Q: The target is an acyltransferase from Bacillota, possibly a single domain of it, with this sequence: MKNTIFIADKKAHISVNGNLKLNANTMVRDNGRSTICRFDKNSQAVFGTDSTSVQLYYGCDLIVFEGGNFEFLGGFCNSDTKIRCKNRIFIGKNAVISHNVTIQDFDGHQLYETDEHGEKKEKAISAPVIIEDNVWIASGAKILKGVRIGTGSVVAAGSVVVSDIPPHCLCAGVPARVIKENIQWE

The starting binder is a nanobody, numbered sequentially like the target: QVQLVESGGGLVQPGGSLRLSCAASGSDFSEASMGWYRQAPGKQRELVAHISSSGFTYYADSVKGRFTISRDNAKNTVYLQMNSLKPEDTAVYYCNESSGRGGRLGGGYGGISYSWGQGTQVTVSS

The predicted pose of the binder on its target:
């Protein structure tokens, strides 16, 4: 695992159930950036099943913050993709995650809404992200807190996903909308 | 070769119930996502319910609260429990299996296989 920075707190719980490949890819050239995996205190991470492998290409960031729960059951993230987990991020099997994707289950700062009386209503700062099986997330897409992407769906390049995507759909845009249903990809 | 065989269709009165079954063979069922689609005459096939290999479910708005999808991996079978049936539910119901090869040991990148059953007729009529 050359050019890989792997930092695990002694109270982090990490399971690798298949092949885990970091900062490696035989199909694209090395971009010279380190892949970083950091697992903070009381974090949990599961990579793969007995029948799958997980690969992070070059220059990826995977950070599981204190108390975060991360699962990635099979597939790959292409170079420079960032995954930041404070709550829960689940990625199913046969995930195809392209370059420069962001997957983050929390906001950096607190948002407030106000009610009809002017009182602040706090919104949850984090919420689970669930990416089901056979999902393709194209280059530059952002998957934000509380999003569930259904099996077999495709997130078009550069999209910002802020709401759930049903299975077998193509979504696109900022914010992303379903633009085609009943799709298949290979 | 994956084979999917649906059963349990039939004629039922409005408000009645049916349970569809889909038996799979020739596949690694526990690794596959399973779905039920339906097609009424003159209409496009639509997704009714879906269950991922990890147990996540999805339902079309038209059937939420009335239909329940489940799977039995020991029997390689997916079920659709259909309650409070309406005439609008009349269609041929198809079982679908989708499985990917990316991230599997010995698999390729991004490959997905899709298989369909022959369909079973559901008719809701007084």
């Amino acid at each position: 695992m050359k050019n890989t920075i792997f930092i695990a707190d002694k109270k982090a719980h990490i399971s690798v159930n298949g092949n885990l490949k970091l900062n490696a890819n035989t199909m694209v050239r090395d971009n010279g950036r380190s892949t970083i995996c950091r697992f903070d205190k009381n974090s949990q991470a599961v990579f793969g099943t007995d029948s799958t492998s997980v690969q992070l290409y070059y220059g990826c960031d995977l950070i599981v913050f204190e108390g975060g729960n991360f699962e990635f059951l099979g597939g790959f993230c292409n170079s420079d993709t960032k995954i930041r987990c404070k709550n829960r991020i689940f990625i199913g099997k046969n995930a195809v995650i392209s370059h420069n994707v962001t997957i983050q289950d929390f906001d950096g700062h607190q948002l407030y809404e106000t009610d009809e009386h002017g009182e602040k209503k706090e919104k949850a700062i984090s919420a689970p992200v669930i990416i089901e099986d056979n999902v393709w997330i194209a280059s530059g897409a952002k998957i934000l807190k509380g999003v569930r992407i259904g099996t077999g769906s495709v997130v078009a390049a550069g999209s910002v996903v802020v709401s759930d995507i049903p299975p077998h759909c193509l979504c696109a845009g900022v914010p992303a909308r379903v633009i085609k249903e009943n799709i298949q990809w290979e | 070769q994956v084979q999917l065989v649906e059963s349990g269709g039939g004629l039922v009165q409005p408000g009645g119930s049916l349970r569809l079954s889909c038996a799979a063979s020739g596949s690694d069922f526990s690794e596959a996502s399973m779905g039920w689609y339906r097609q009424a005459p003159g209409k496009q096939r639509e997704l009714v319910a879906h269950i991922s290999s990890s147990g996540f479910t999805y339902y079309a708005d038209s059937v939420k609260g009335r239909f329940t999808i489940s799977r039995d991996n020991a029997k390689n079978t997916v079920y659709l429990q259909m309650n409070s049936l309406k005439p609008e539910d009349t269609a041929v119901y198809y079982c679908n299996e989708s499985s990917g090869r990316g991230g599997r040991l010995g698999g390729g990148y991004g490959g997905i296989s899709y298989s369909w059953g022959q369909g079973t007729q559901v008719t809701v009529s007084s």

A: Every structure and binding effect here is a prediction, as none of these binders has been made or tested.

Q: Does S52A make the starting design a better or a worse binder?

A: A worse one, by prediction. Binder S52, in CDR2, only grazes target E132, D133 and T151, yet the alanine variant has no reliable pose. The hydroxyl may suit these polar neighbours, though such light contacts do not explain the loss. The starting design remains the template.

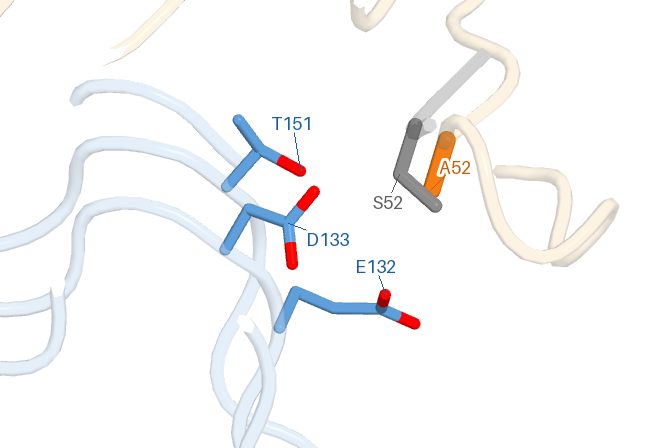
S52A beside target E132, D133 and T151, with the old side chain gray, the new one orange and target residues blue. Here and below, any dashes link polar atoms that lie close in one sampled model; the text counts only contacts that most of the models share.

Q: What does S53Y/Y114S do to binding?

A: Decline, and the predicted drop is large. In the template, S53 in CDR2 hydrogen-bonds to target D133, and Y114 in CDR3 rests against target Q184. The variant cannot be placed with confidence. A ring may crowd the first site, or serine fall short at the second. Neither edit is kept.

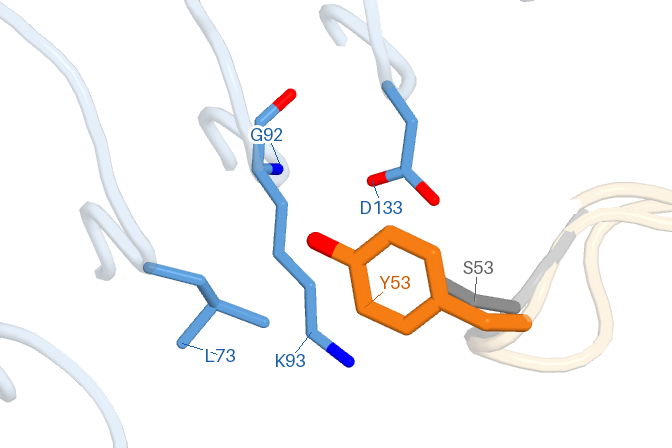
S53Y laid onto the earlier pose, near target L73, K93 and D133.

Q: Is S33R/F56L/S99R a stronger binder?

A: No, it is predicted to be far weaker, with no dependable pose. Binder F56 lies against target F90, I130, E132 and R148, a surface leucine may cover less well. Binder S33 and S99 only skim the target, and arginines may not fit there. The cause is unresolved, and the template stands.

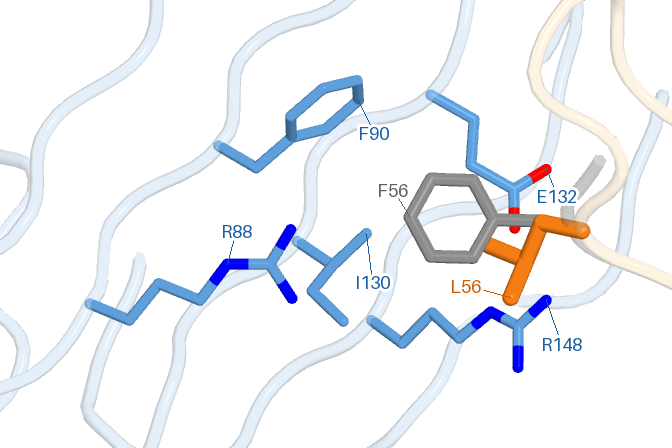
F56L laid onto the earlier pose, among target F90, I130, E132 and R148.

Q: Would S98E count as affinity maturation?

A: Yes, predicted affinity rises sharply. Binder S98, in CDR3, only brushes target N134, T151 and H168. Glutamate packs against H168 and hydrogen-bonds to it, probably because its longer side chain brings an acceptor within reach of the imidazole. Nearby, binder H50 gives up its hydrogen bond to target T151 and settles against H168, while binder E31 gains a bond to target S51. This becomes the template.

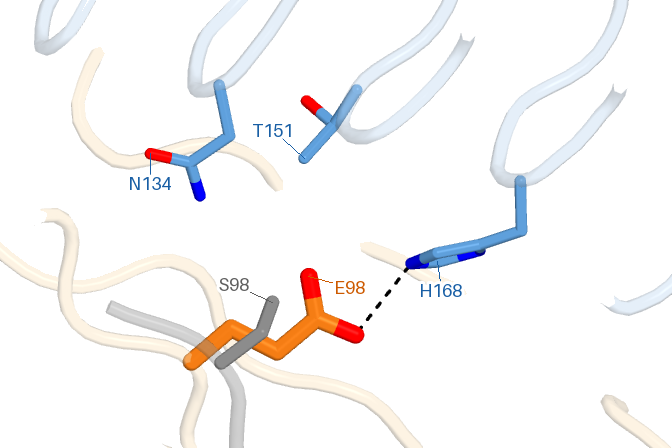
S98E with target N134, T151 and H168.

Q: Is the binder better or worse with F56A/Y114M?

A: Much worse, the prediction says, and its pose is uncertain. Alanine removes the ring that covers target F90 and I130. Methionine replaces a tyrosine that packs on target Q184 and hydrogen-bonds to the backbone of W185. Either loss could be responsible, and both aromatics stay.

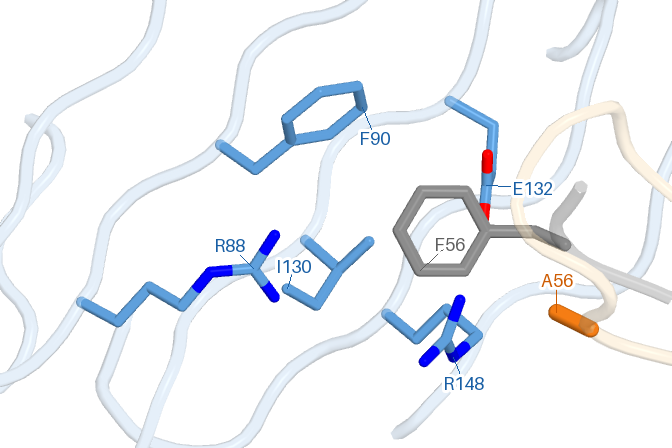
F56A facing target F90, I130, E132 and R148.

Q: What is the verdict on S30Y/S54G/E98L/G103T?

A: Decline, a steep one in the prediction, with no trustworthy pose. Leucine cannot reproduce the hydrogen bond from binder E98 to target H168, making it a plausible culprit. However, binder S54 also packs on target F90, and the backbones of binder S30 and G103 bond to target K93 and S53 respectively. The template is unchanged.

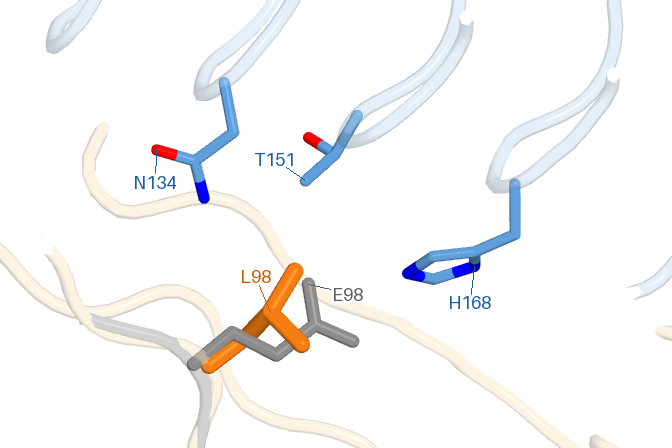
E98L laid onto the earlier pose, near target N134, T151 and H168.

Q: Does T57P/L105G bind more strongly?

A: No, it is expected to bind about as well. Proline preserves the backbone hydrogen bond from binder position 57 to target R148. Glycine gives up the packing of binder L105 against target N19, S51, T52 and S53, along with a backbone bond to S51. That packing seems dispensable, unless the edits offset each other. Neither is carried forward.

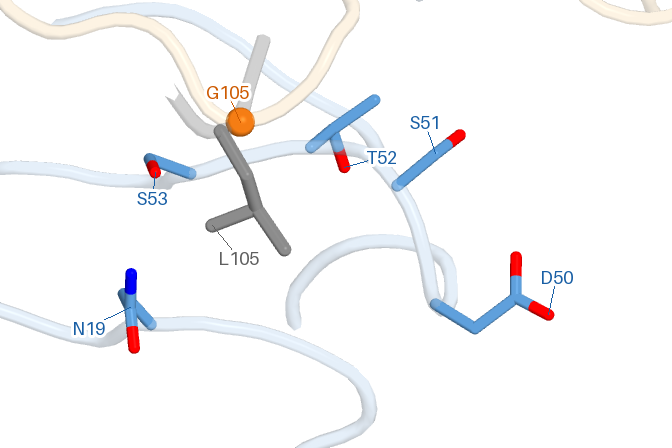
L105G near target N19, S51, T52 and S53.

Q: Is S54D/F56M/G103W an affinity-maturing change?

A: No, it erodes predicted affinity severely. Methionine touches the same target residues as binder F56, and tryptophan adds packing on target G75 and F76. But aspartate loosens the contact with target F90, perhaps because a charge sits poorly by that ring, and binder H50 and E98 stop packing on target H168. No edit can be singled out, and all are dropped.

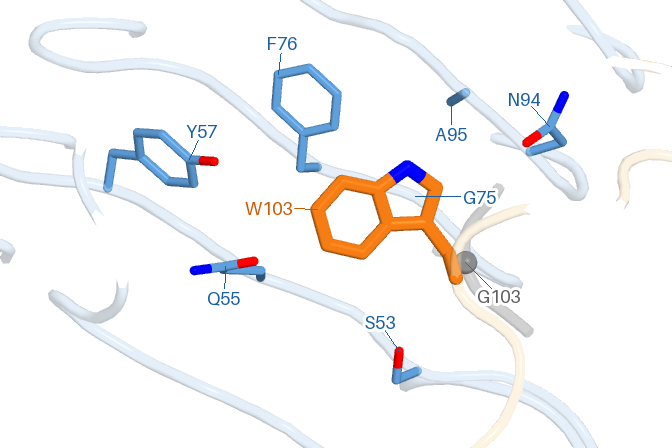
G103W near target S53, G75 and F76.

Q: Does S54I alone give a better or a worse binder?

A: A far worse one, as modelled. Isoleucine retains serine's contact with target F90 and adds L73, which looks like a good hydrophobic match. Elsewhere, though, binder S30 loses its backbone bond to target K93, and binder Y109 leaves target M27. The branched side chain may shift the binder's seating, so serine stays.

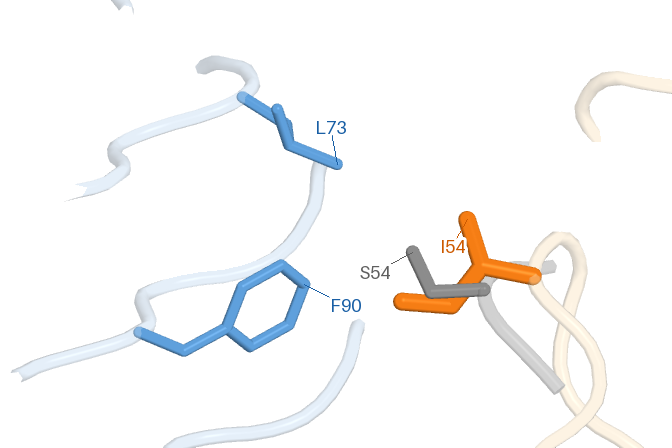
S54I beside target L73 and F90.

Q: How would you sum up S30K/E31D?

A: Improvement, according to the prediction. In CDR1, binder E31 sits close to the like-charged target D50. The shorter aspartate avoids that while keeping the hydrogen bond to target S51 and the salt bridge with K93. Binder K30 keeps the backbone bond to K93, and adds a salt bridge with D50 and a hydrogen bond to S51. Better charge matching is the likely reason, and the pair joins the template.

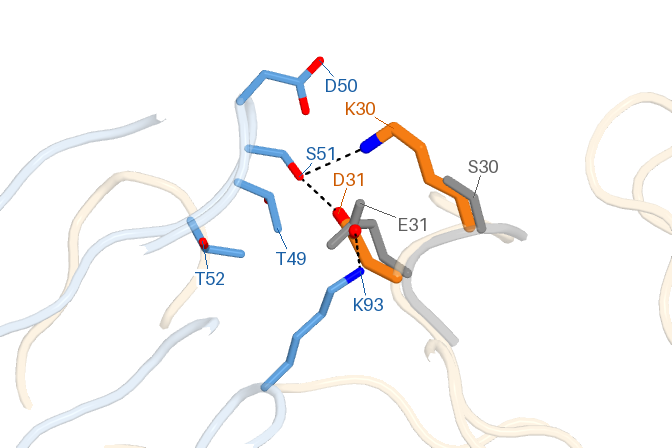
S30K and E31D with target D50, S51 and K93.

Q: Is the H50N/L105D/I112V variant stronger?

A: Yes, stronger in the prediction, though the contacts do not show why. Binder N50 only grazes target T151 and H168, where histidine packs. Binder D105 loses leucine's backbone bond to target S53 and lies loosely near K21, whose charge might favor it. Binder V112 packs on target N134 and W185 just as isoleucine does. All three enter the template.

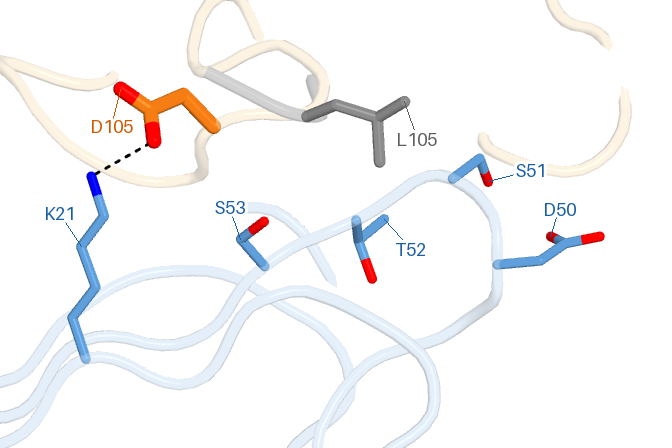
L105D near target K21, S51 and S53.

Q: Does S33A/T57E/Y58W/G111S mature affinity?

A: Yes, computed affinity rises. Binder W58 lies on target P166 and P167 as tyrosine does, and its broader ring may cover the prolines better. Binder E57 and S111 keep their backbone bonds to target R148 and N94 respectively, and glutamate may complement the arginine's charge. Binder A33 forfeits serine's hydrogen bond to target D133. The credit cannot be divided, and the whole set is carried forward.

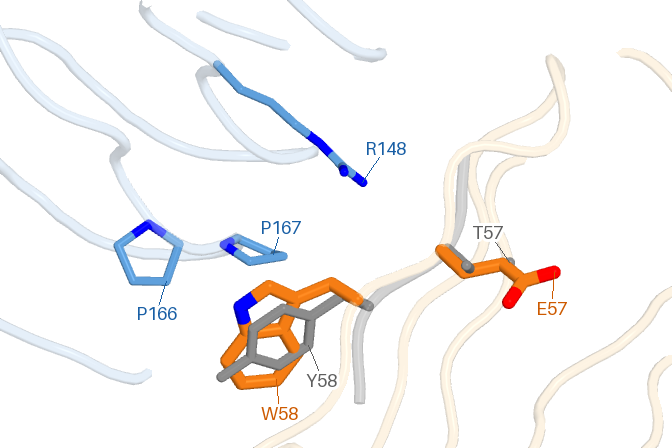
Y58W and T57E with target R148, P166 and P167.

Q: For Y109T/G110E/V112P, is it better or worse?

A: Far worse, by prediction. In the template, V112 packs on target N134 and W185, while Y109 and G110 lightly touch target F76. None of their replacements holds a steady contact, and binder S111 loses its backbone bond to target N94. Adding proline and removing glycine may reshape this stretch of CDR3. The template stays as it is.

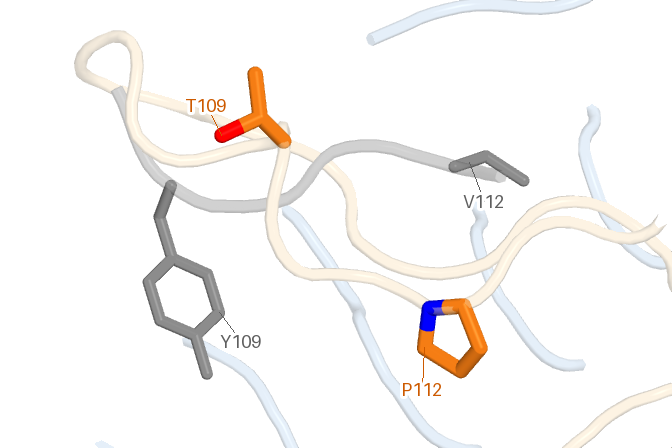
V112P and Y109T, with the old binder laid onto the new pose and no target residues drawn.

Q: What is the effect of R101Y on binding?

A: None, as far as the prediction shows. Arginine and tyrosine alike just brush target N94, so this CDR3 side chain probably contributes little. The template keeps R101.

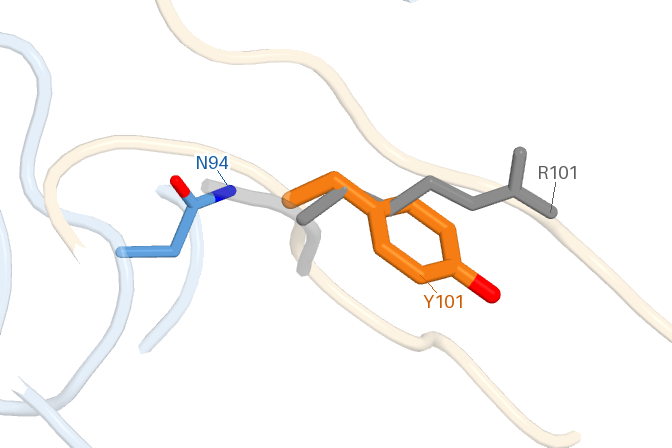
R101Y near target N94.

Q: Is W58I/G110S/V112L/Y114L a stronger binder?

A: No, it is modelled as much weaker, and no convincing pose emerges. It removes the binder's rings from target P166 and P167 and from Q184, along with tyrosine's bond to the W185 backbone. It also enlarges binder G110 and V112, both near W185. Lost aromatic contact is a reasonable guess, but none of these edits is isolated, and none is kept.

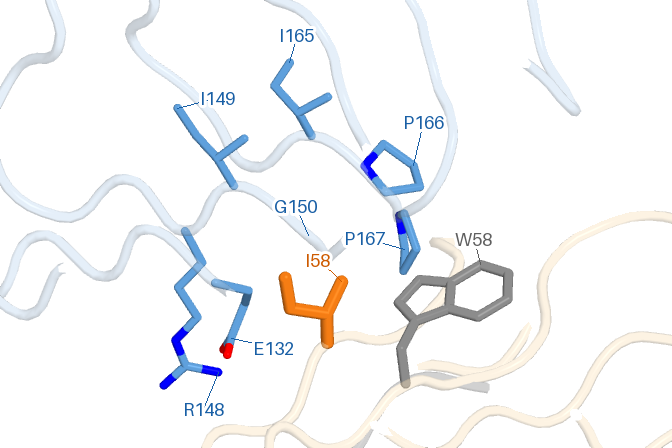
W58I near target R148, P166 and P167.

Q: Which design comes out best overall?

A: The template from round twelve, carrying S30K/E31D/S33A/H50N/T57E/Y58W/S98E/L105D/G111S/I112V. It is predicted to bind far better than the starting design, with a confidently modelled interface. Its sequence is: QVQLVESGGGLVQPGGSLRLSCAASGSDFKDAAMGWYRQAPGKQRELVANISSSGFEWYADSVKGRFTISRDNAKNTVYLQMNSLKPEDTAVYYCNEESGRGGRDGGGYGSVSYSWGQGTQVTVSS

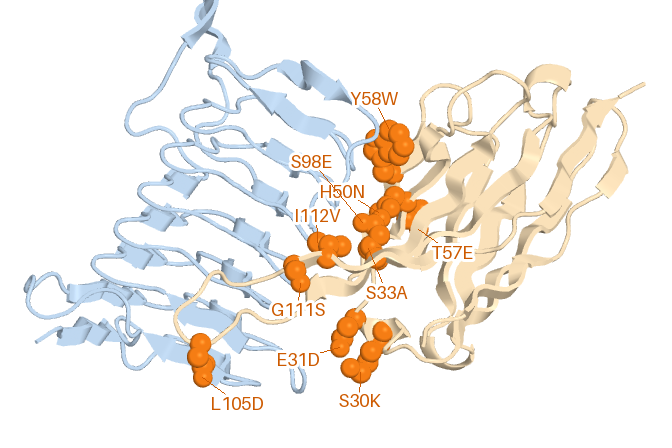
The whole final complex, with the target pale blue, the binder pale orange and side chains that differ from the start as orange spheres.

Q: What does this target want from a binder?

A: The predictions most clearly favor glutamate at binder position 98, reaching target H168. They also favor lysine at 30 with aspartate at 31, matching the polar patch of target D50, S51 and K93, although the salt bridge to D50 is absent from the final model.

In CDR2, they favor serines at 52, 53 and 54, near target D133 and F90, with phenylalanine at 56 over F90 and I130 and a broad aromatic at 58 on P166 and P167. In CDR3, they favor valine or isoleucine at 112 against target W185, and tyrosine at 114 against Q184. The case for the aromatics, and for positions 53 and 112, rests on combined edits. Binder positions 57, 101 and 105 appear more tolerant.

The predictions argue against removing the hydroxyl at 52, adding branched bulk at 54, stripping out the interface rings or remodelling the stretch from 109 to 112. Extra hydrophobic contact does not guarantee better predicted binding, especially when existing hydrogen bonds are lost along the way.